The target is an NTF2 domain-containing protein from Physalacriaceae, possibly a single domain of it: MSAPSPVSESQYKDAEKWIEDFYHLMGTLDLPKFTSTYLKEDVLFHFTNLPPMKGRESLFSVFGLLGGVCTSITHKVTDLKVLSDRIMAASTVDYIFINGEQCSMNAFAILHKTPEEEQASQYFIYGDFTPCYQILGNLKAAAEAEESEART

The starting binder is a nanobody (VHH) of 121 residues: DVQLVESGGGLVQAGGSLRLSCAASGFAFRLYPMYWGRQAPGKGREWVSFIDARGGNAAYASSVKGRFTISRDNAKNTLYLQMNNLKPEDTALYYCAKDTFEDFIILVDSWGQGTQVTVSS

Here is the predicted structure of the unmutated complex.
């Protein structure tokens, strides 16, 4: 297979806007709207070391809990590479949780789309989510303690 | 102990309606997105619907969109699925599920017995 080629300056600017809008809508935590706007129905989703998952609903199983526990998720793109068949973006991601705790992480994404496509066919996410998982664990432990007390 | 108890299934004529309920206990229901899935005889499990923890956002499989409505009552720890305009293809065991993202397992590994929906032509 031939290597993907660089894009024109106008295609680069279009991709830059696309990834900004992509992350903006993601930050609203409306996963159904986000996934239907930017991902194909049969998208192949690659999250860290998990086996690839097919379909928009695969993002619900990975990110669904965040909508219940976060008040804010903000991506800031720090590096961008655009090729004829993909967008590659490095970002920092800032989370604010319902209990006021915050974490930040570095993330890297690859989105398979041509400049002419509005929706990606594959979405890769790389990053170390450990700090966010620790806060999530604290929230779940506190809620489970409340549930146990309510039964007594 | 996580418990999910589905109810409201039955036999119904094509074009009819049913409302399923899922009573949840043993976890902080209000923090978790919830799902309905189904399994027809001899087939794998199929995702049907999703609702976020606060009930503001919902999604549906294309086969049920416009006919099924998911909802939740966090005060009662109960999940619902309103099924309208039922078709023979909707015949399946329906089950509710919760996300256990923390365990690296993407699909819920806890589900109740399920509730049978049978749609006659």
């Amino acid at each position: 297979m031939s290597a993907p080629s660089p894009v024109s300056e106008s295609q680069y600017k279009d991709a830059e806007k696309w990834i900004e809008d992509f992350y903006h809508l993601m930050g609203t935590l409306d996963l159904p709207k986000f996934t239907s706007t930017y991902l194909k129905e049969d998208v192949l989703f690659h999250f860290t070391n998990l086996p690839p998952m097919k379909g928009r609903e695969s993002l619900f199983s990975v990110f669904g809990l965040l909508g219940g526990v976060c008040t804010s998720i903000t991506h800031k793109v720090t590096d961008l590479k655009v090729l004829s068949d993909r967008i590659m973006a490095a970002s920092t991601v800032d989370y604010i949780f319902i209990n006021g705790e915050q974490c930040s992480m570095n993330a890297f994404a690859i989105l398979h789309k041509t400049p002419e496509e509005e929706q990606a066919s594959q979405y890769f996410i790389y990053g170390d989510f450990t700090p966010c998982y620790q806060i999530l664990g604290n929230l779940k432990a506190a809620a489970e303690a409340e549930e146990s007390e309510a039964r007594t | 102990d996580v418990q999910l108890v589905e109810s409201g299934g039955g036999l119904v004529q094509a074009g009819g309606s049913l409302r399923l309920s899922c009573a949840a206990s043993g976890f902080a229901f209000r923090l978790y997105p919830m799902y309905w899935g189904r399994q027809a005889p001899g087939k794998g499990r199929e995702w049907v619907s999703f609702i976020d923890a606060r009930g503001g956002n919902a999604a549906y499989a294309s086969s049920v969109k416009g006919r099924f409505t998911i909802s939740r009552d966090n005060a009662k720890n109960t999940l619902y699925l309103q099924m309208n305009n039922l078709k023979p293809e909707d015949t399946a065991l329906y089950y509710c599920a919760k996300d256990t993202f923390e365990d690296f397992i993407i699909l819920v590994d806890s589900w109740g017995q399920g509730t049978q929906v049978t749609v006659s032509s």

The site is mostly helical. One stretch of the target presents F60, S61, V62, G64, L65, G67 and G68, with L29, D30, P32 and L50 nearby, and another supplies Y133, L136, K140, A143 and E146. The nanobody meets this surface with its three binding loops, CDR1, CDR2 and CDR3, and a little of its framework. Residues are numbered sequentially along each chain, not by an antibody scheme.

All structures and binding outcomes here are computed, not measured. Each design is made from the best one so far, called the working design, and is compared with it.

The first design combines G26->Y in CDR1 with F101->L in CDR3. G26 only grazes target E147 and R151, while F101 rests on target Y133 and L136. The pair is predicted to be neutral and is not kept. Y26 lies against target R151, L101 moves to target L65, and the whole binder shifts. Binder R54 and N57 gain hydrogen bonds to the target backbone while binder Y35 loses its own, so gains and losses may cancel.

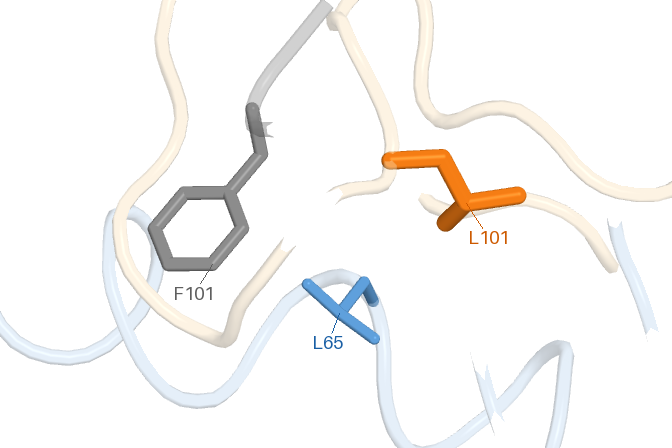
F101->L beside target L65, with the old binder laid onto the new pose, the old side chain in gray, the new one in orange and the target in blue. Each close-up shows one of several predicted models, with close polar atoms joined by dashes; the text counts only contacts that most of the models share.

Next, F27->R in CDR1 is paired with F50->I in CDR2. F27 sits at the fringe of target E147 and R151, and F50 lies against target P32 and F60. This design ranks far worse. The binder can no longer be placed reliably on the target, so there are no new contacts to read. Losing the ring at position 50 is a plausible cause, but the substitutions cannot be separated here.

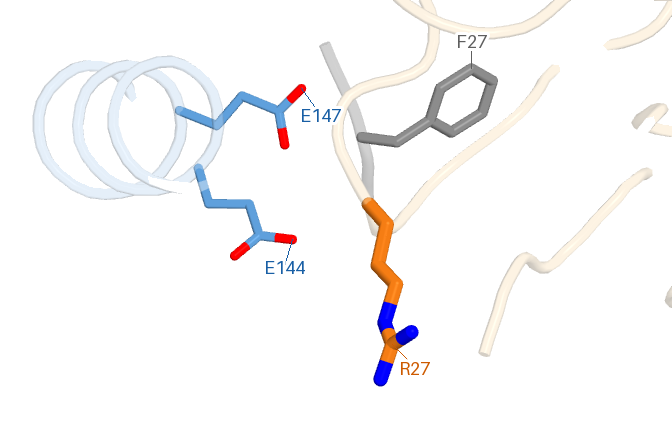
F27->R, shown with target E144 and E147.

I106->P changes a CDR3 residue that touches target S61 and V62. The substitution is predicted to strengthen binding, and it enters the working design. Proline keeps those contacts and also reaches target L50 and M53. Along the loop, binder F104 picks up target L66, and binder F101 trades target Y133 for V69 and K140. Proline's compact ring restricts the backbone, which may settle CDR3 against this largely nonpolar patch.

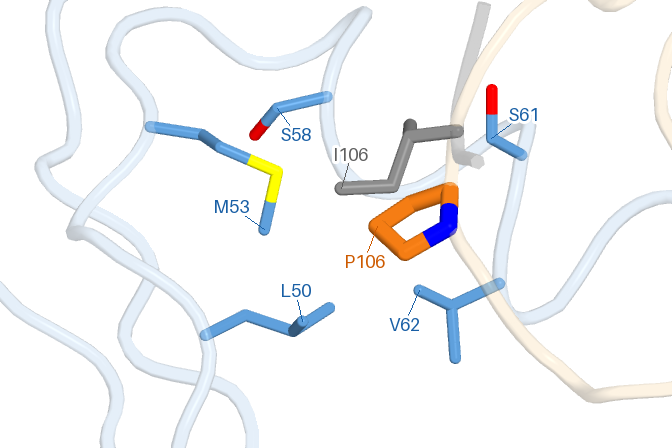
I106->P among target L50, M53, S58, S61 and V62.

Also in CDR3, D103->Y replaces an aspartate that just brushes target Y133. The result ranks worse, so D103 stays. The tyrosine does find target L66 and L136, and new hydrogen bonds form elsewhere, but binder Y35 and W47 come off target F60, and binder P33 leaves target G64. Accommodating a large ring here probably costs more across the interface than it earns locally.

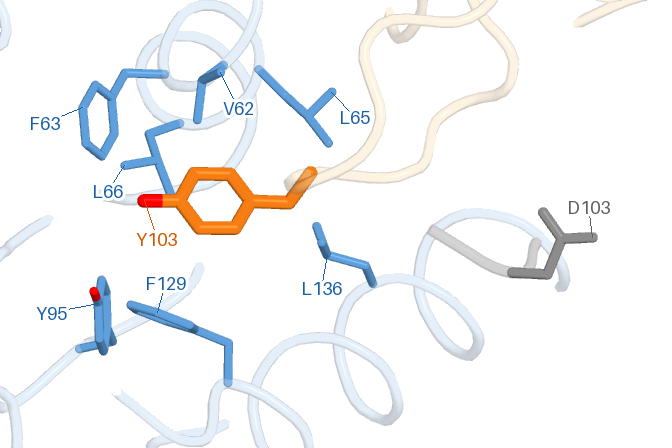
D103->Y with nearby target residues including L65, L66 and L136, the old binder laid onto the new pose.

The next design makes A59->I in CDR2 and D99->N in CDR3. A59 contacts target P32 and F60, and D99 contacts target S61. Together they are predicted to be deleterious, and neither is kept. I59 has the same partners as the alanine, while N99 hardly reaches S61. Although binder N57 gains backbone hydrogen bonds, binder Y35 and W47 lose target F60 and binder F50 loses target P32. The bulkier isoleucine may crowd its neighbours, though this design cannot assign the blame.

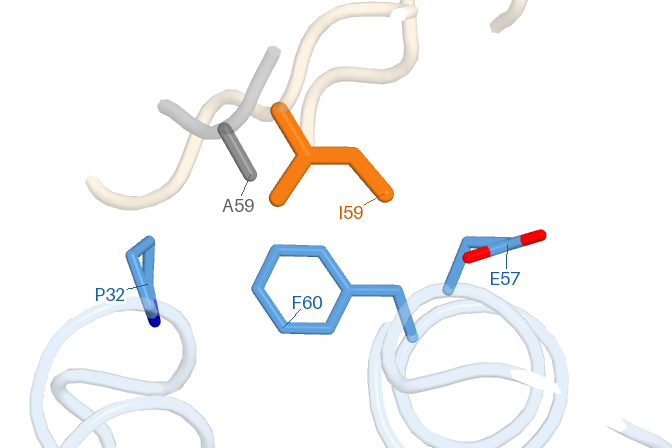
A59->I next to target P32, E57 and F60.

P106->H exchanges the proline that sits against target L50, M53, S61 and V62. It is predicted to weaken binding, and the proline remains. Histidine makes no lasting contact with the target. A larger, more polar ring seems a poor match for this patch, and it also gives up proline's restraint on the loop.

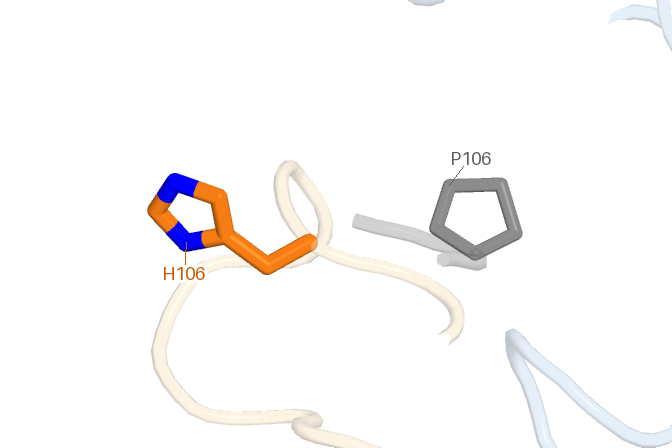
P106->H, with the old binder laid onto the new pose and no target residue near enough to draw.

T100->R alters a CDR3 residue that has no stable partner on the target. The ranking is essentially unchanged, and the working design keeps T100. Arginine finds no partner either, which probably explains the indifference. Elsewhere, binder Y32 and D103 gain target L65 and Y133 respectively, and binder F101 loses target V69.

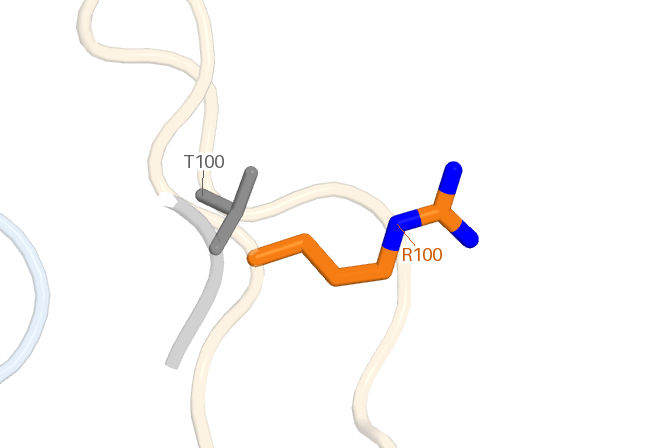
T100->R, with no target residue close enough to show.

E102->F removes a CDR3 glutamate that lies along target K140 and forms a salt bridge with it. This design ranks worse and is set aside. The phenylalanine reaches target L65 and L136, but the salt bridge is gone, binder F101 loses target V69 and K140, and binder F50 loses target P32. The added nonpolar contact apparently does not repay the lost charge pair and the rearrangement.

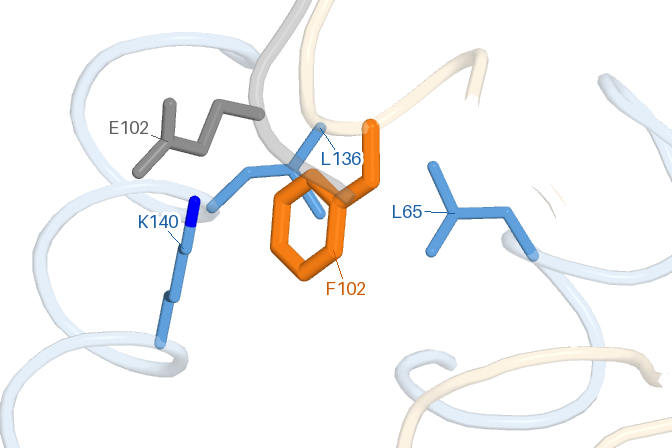
E102->F with target L65, L136 and K140.

N57->V in CDR2 comes together with P106->T in CDR3. N57 touches target D30 and P32, and P106 covers target L50, M53, S61 and V62. The combination is predicted to be deleterious and is dropped. Valine preserves the asparagine's contacts, whereas threonine holds only S61, and binder F101 loses target L65. The visible losses point toward position 106, but a cost from the valine cannot be excluded.

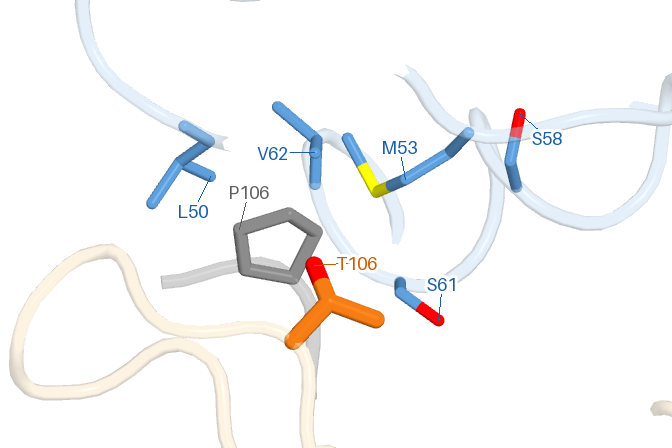
P106->T among target L50, M53, S58, S61 and V62.

In CDR2, D52->I replaces an aspartate in marginal contact with target L29. Binding is predicted to weaken, so D52 is retained. The isoleucine merely skims target G64, while binder F50 gains target L31 and binder N57 loses target P32. These small changes do not clearly explain the result.

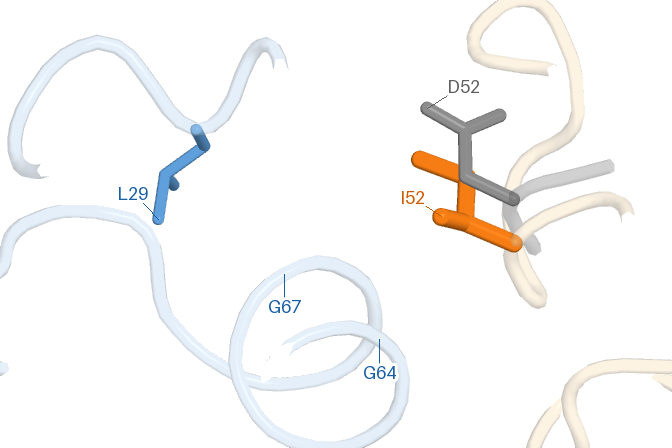
D52->I near target L29, G64 and G67.

D99->N now returns alongside F104->G, both in CDR3. D99 touches target S61, and F104 is nestled among target F47, L66, F129, C132, Y133 and L136. The pair is predicted to be beneficial, and both substitutions join P106 in the working design. N99 stays against S61 and now hydrogen bonds to its backbone. G104 retains only a glancing contact with Y133, but binder F101 returns to that tyrosine, leaving target V69 and K140, and binder P106 lets go of target M53.

Unlike a charged aspartate, asparagine can donate a hydrogen bond to a backbone carbonyl, and glycine may free the loop to take advantage of that. Neither substitution can be credited alone, particularly as N99 made no such bond when paired with I59.

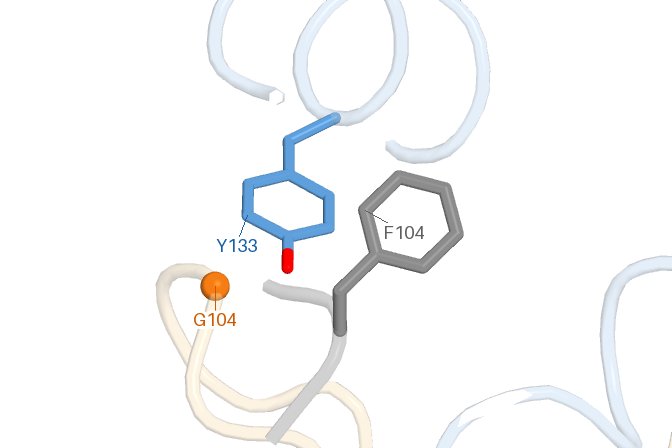
F104->G beside target Y133, with the old binder laid onto the new pose.

F50->L changes the CDR2 ring that lies against target P32 and F60. The design ranks far worse and is discarded. Leucine still touches F60 but misses P32, and binder Y35 loses both its packing and its backbone hydrogen bond to F60. The broad phenylalanine ring likely spans the two target residues and supports Y35 in a way that a smaller hydrophobic side chain cannot.

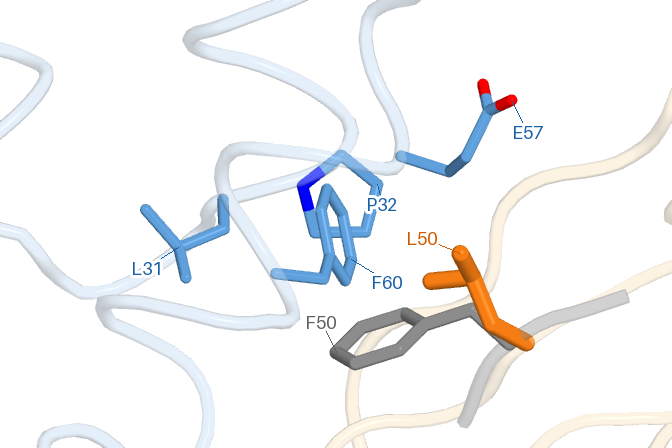
F50->L with target L31, P32, E57 and F60.

P106->V replaces the proline, which at this stage contacts target L50 and V62. The substitution is predicted to be neutral, and the working design keeps its proline. Valine sits on target S61 and V62. Set beside the earlier isoleucine, histidine and threonine, this suggests a preference for a compact nonpolar residue, although those were seen in a different version of the loop.

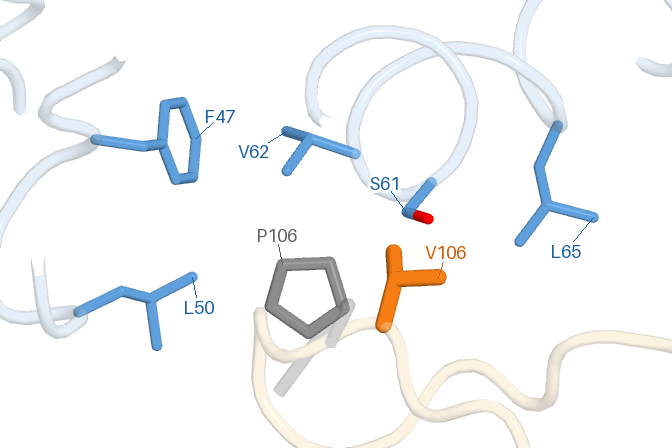
P106->V among target F47, L50, S61, V62 and L65.

N99->W replaces the CDR3 asparagine that touches target S61 and hydrogen bonds to its backbone. It is predicted to weaken binding greatly, and N99 stays. Tryptophan lies on target F60 and S61 without that hydrogen bond. Binder Y35 loses its packing on F60 and its own bond to the S61 backbone, so the large indole probably intrudes on space that Y35 needs.

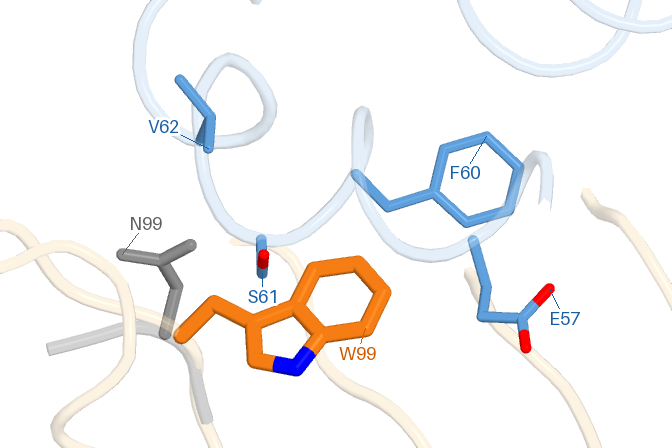
N99->W with target E57, F60, S61 and V62.

Back in CDR2, N57->Y enlarges the residue that rests on target D30 and P32. This design ranks worse and is not carried forward. Tyrosine keeps both partners and adds target L29, so the contacts offer no explanation. Touching more of the target does not by itself improve a design.

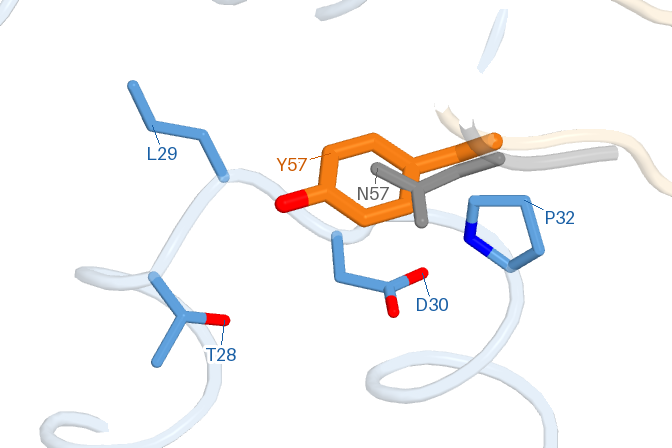
N57->Y beside target T28, L29, D30 and P32.

G55->R puts a long side chain at a CDR2 position with no persistent target contact. The substitution is predicted to strengthen binding, and it becomes part of the working design. Arginine lies against target L29 and hydrogen bonds to the backbone of target G67 and C70, with no contacts lost elsewhere. Its aliphatic stem likely suits the leucine, while its guanidinium tip can donate to exposed carbonyls.

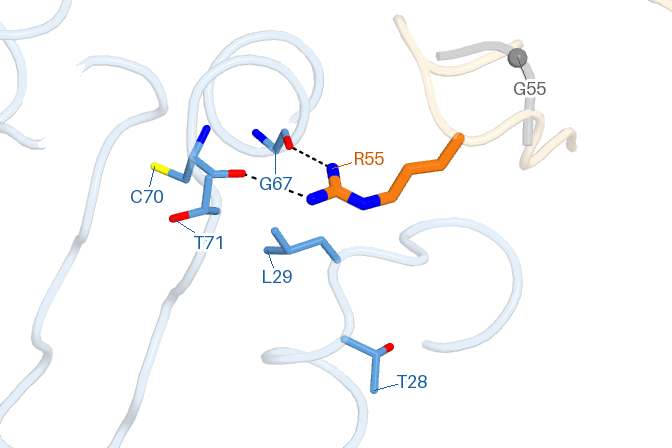
G55->R with target T28, L29, G67, C70 and T71, the old binder laid onto the new pose.

F50->V puts a small branched side chain in place of the CDR2 ring that contacts target P32 and F60. It is predicted to be strongly deleterious, and F50 is kept. Valine touches F60 but not P32. Binder Y35 again loses its packing and hydrogen bond at F60, and binder W47 comes away from that residue too. As with leucine, a smaller side chain seems unable to hold this aromatic cluster together.

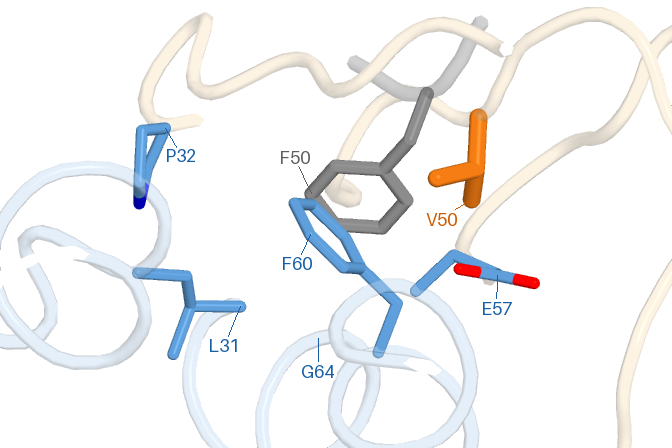
F50->V with target L31, P32, E57, F60 and G64.

The best design overall carries G55->R, D99->N, F104->G and I106->P. It ranks far better than the starting nanobody, and its interface is predicted with confidence.

Its sequence is: DVQLVESGGGLVQAGGSLRLSCAASGFAFRLYPMYWGRQAPGKGREWVSFIDARRGNAAYASSVKGRFTISRDNAKNTLYLQMNNLKPEDTALYYCAKNTFEDGIPLVDSWGQGTQVTVSS

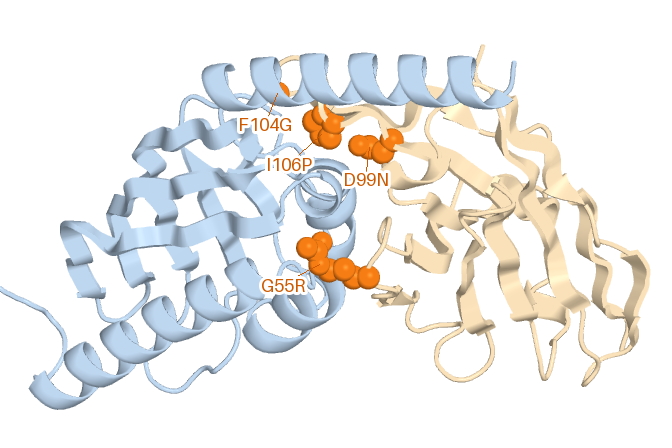
The whole final complex, with the target in pale blue, the binder in pale orange and the side chains that differ from the start as orange spheres.

The predictions favor, above all, a binder that surrounds target F60 with the aromatic residues Y35, W47 and F50. Position 50 wants phenylalanine, which also reaches target P32, and every design with an aliphatic residue there ranks far worse. Every design that pulls the Y35 ring off F60 also ranks worse, whatever it gains elsewhere.

Around that core, the predictions favor side chains that hydrogen bond to the target backbone: arginine at binder position 55, reaching target G67 and C70, and asparagine at 99, reaching target S61, whose benefit is seen only together with glycine at 104. Binder position 106 suits a compact nonpolar residue against target V62, either proline or, about equally, valine. Toward the other helical stretch, the best design keeps binder F101 on target F47 and Y133, and binder R30 in salt bridges with target E146 and E147, though the value of neither is isolated.

The changes to avoid are tryptophan at binder position 99, histidine at 106, and large hydrophobic or aromatic replacements for the binder's polar D52, N57, E102 and D103. On this target, the predictions favor new contacts that leave the cluster around F60 intact over simply adding bulk.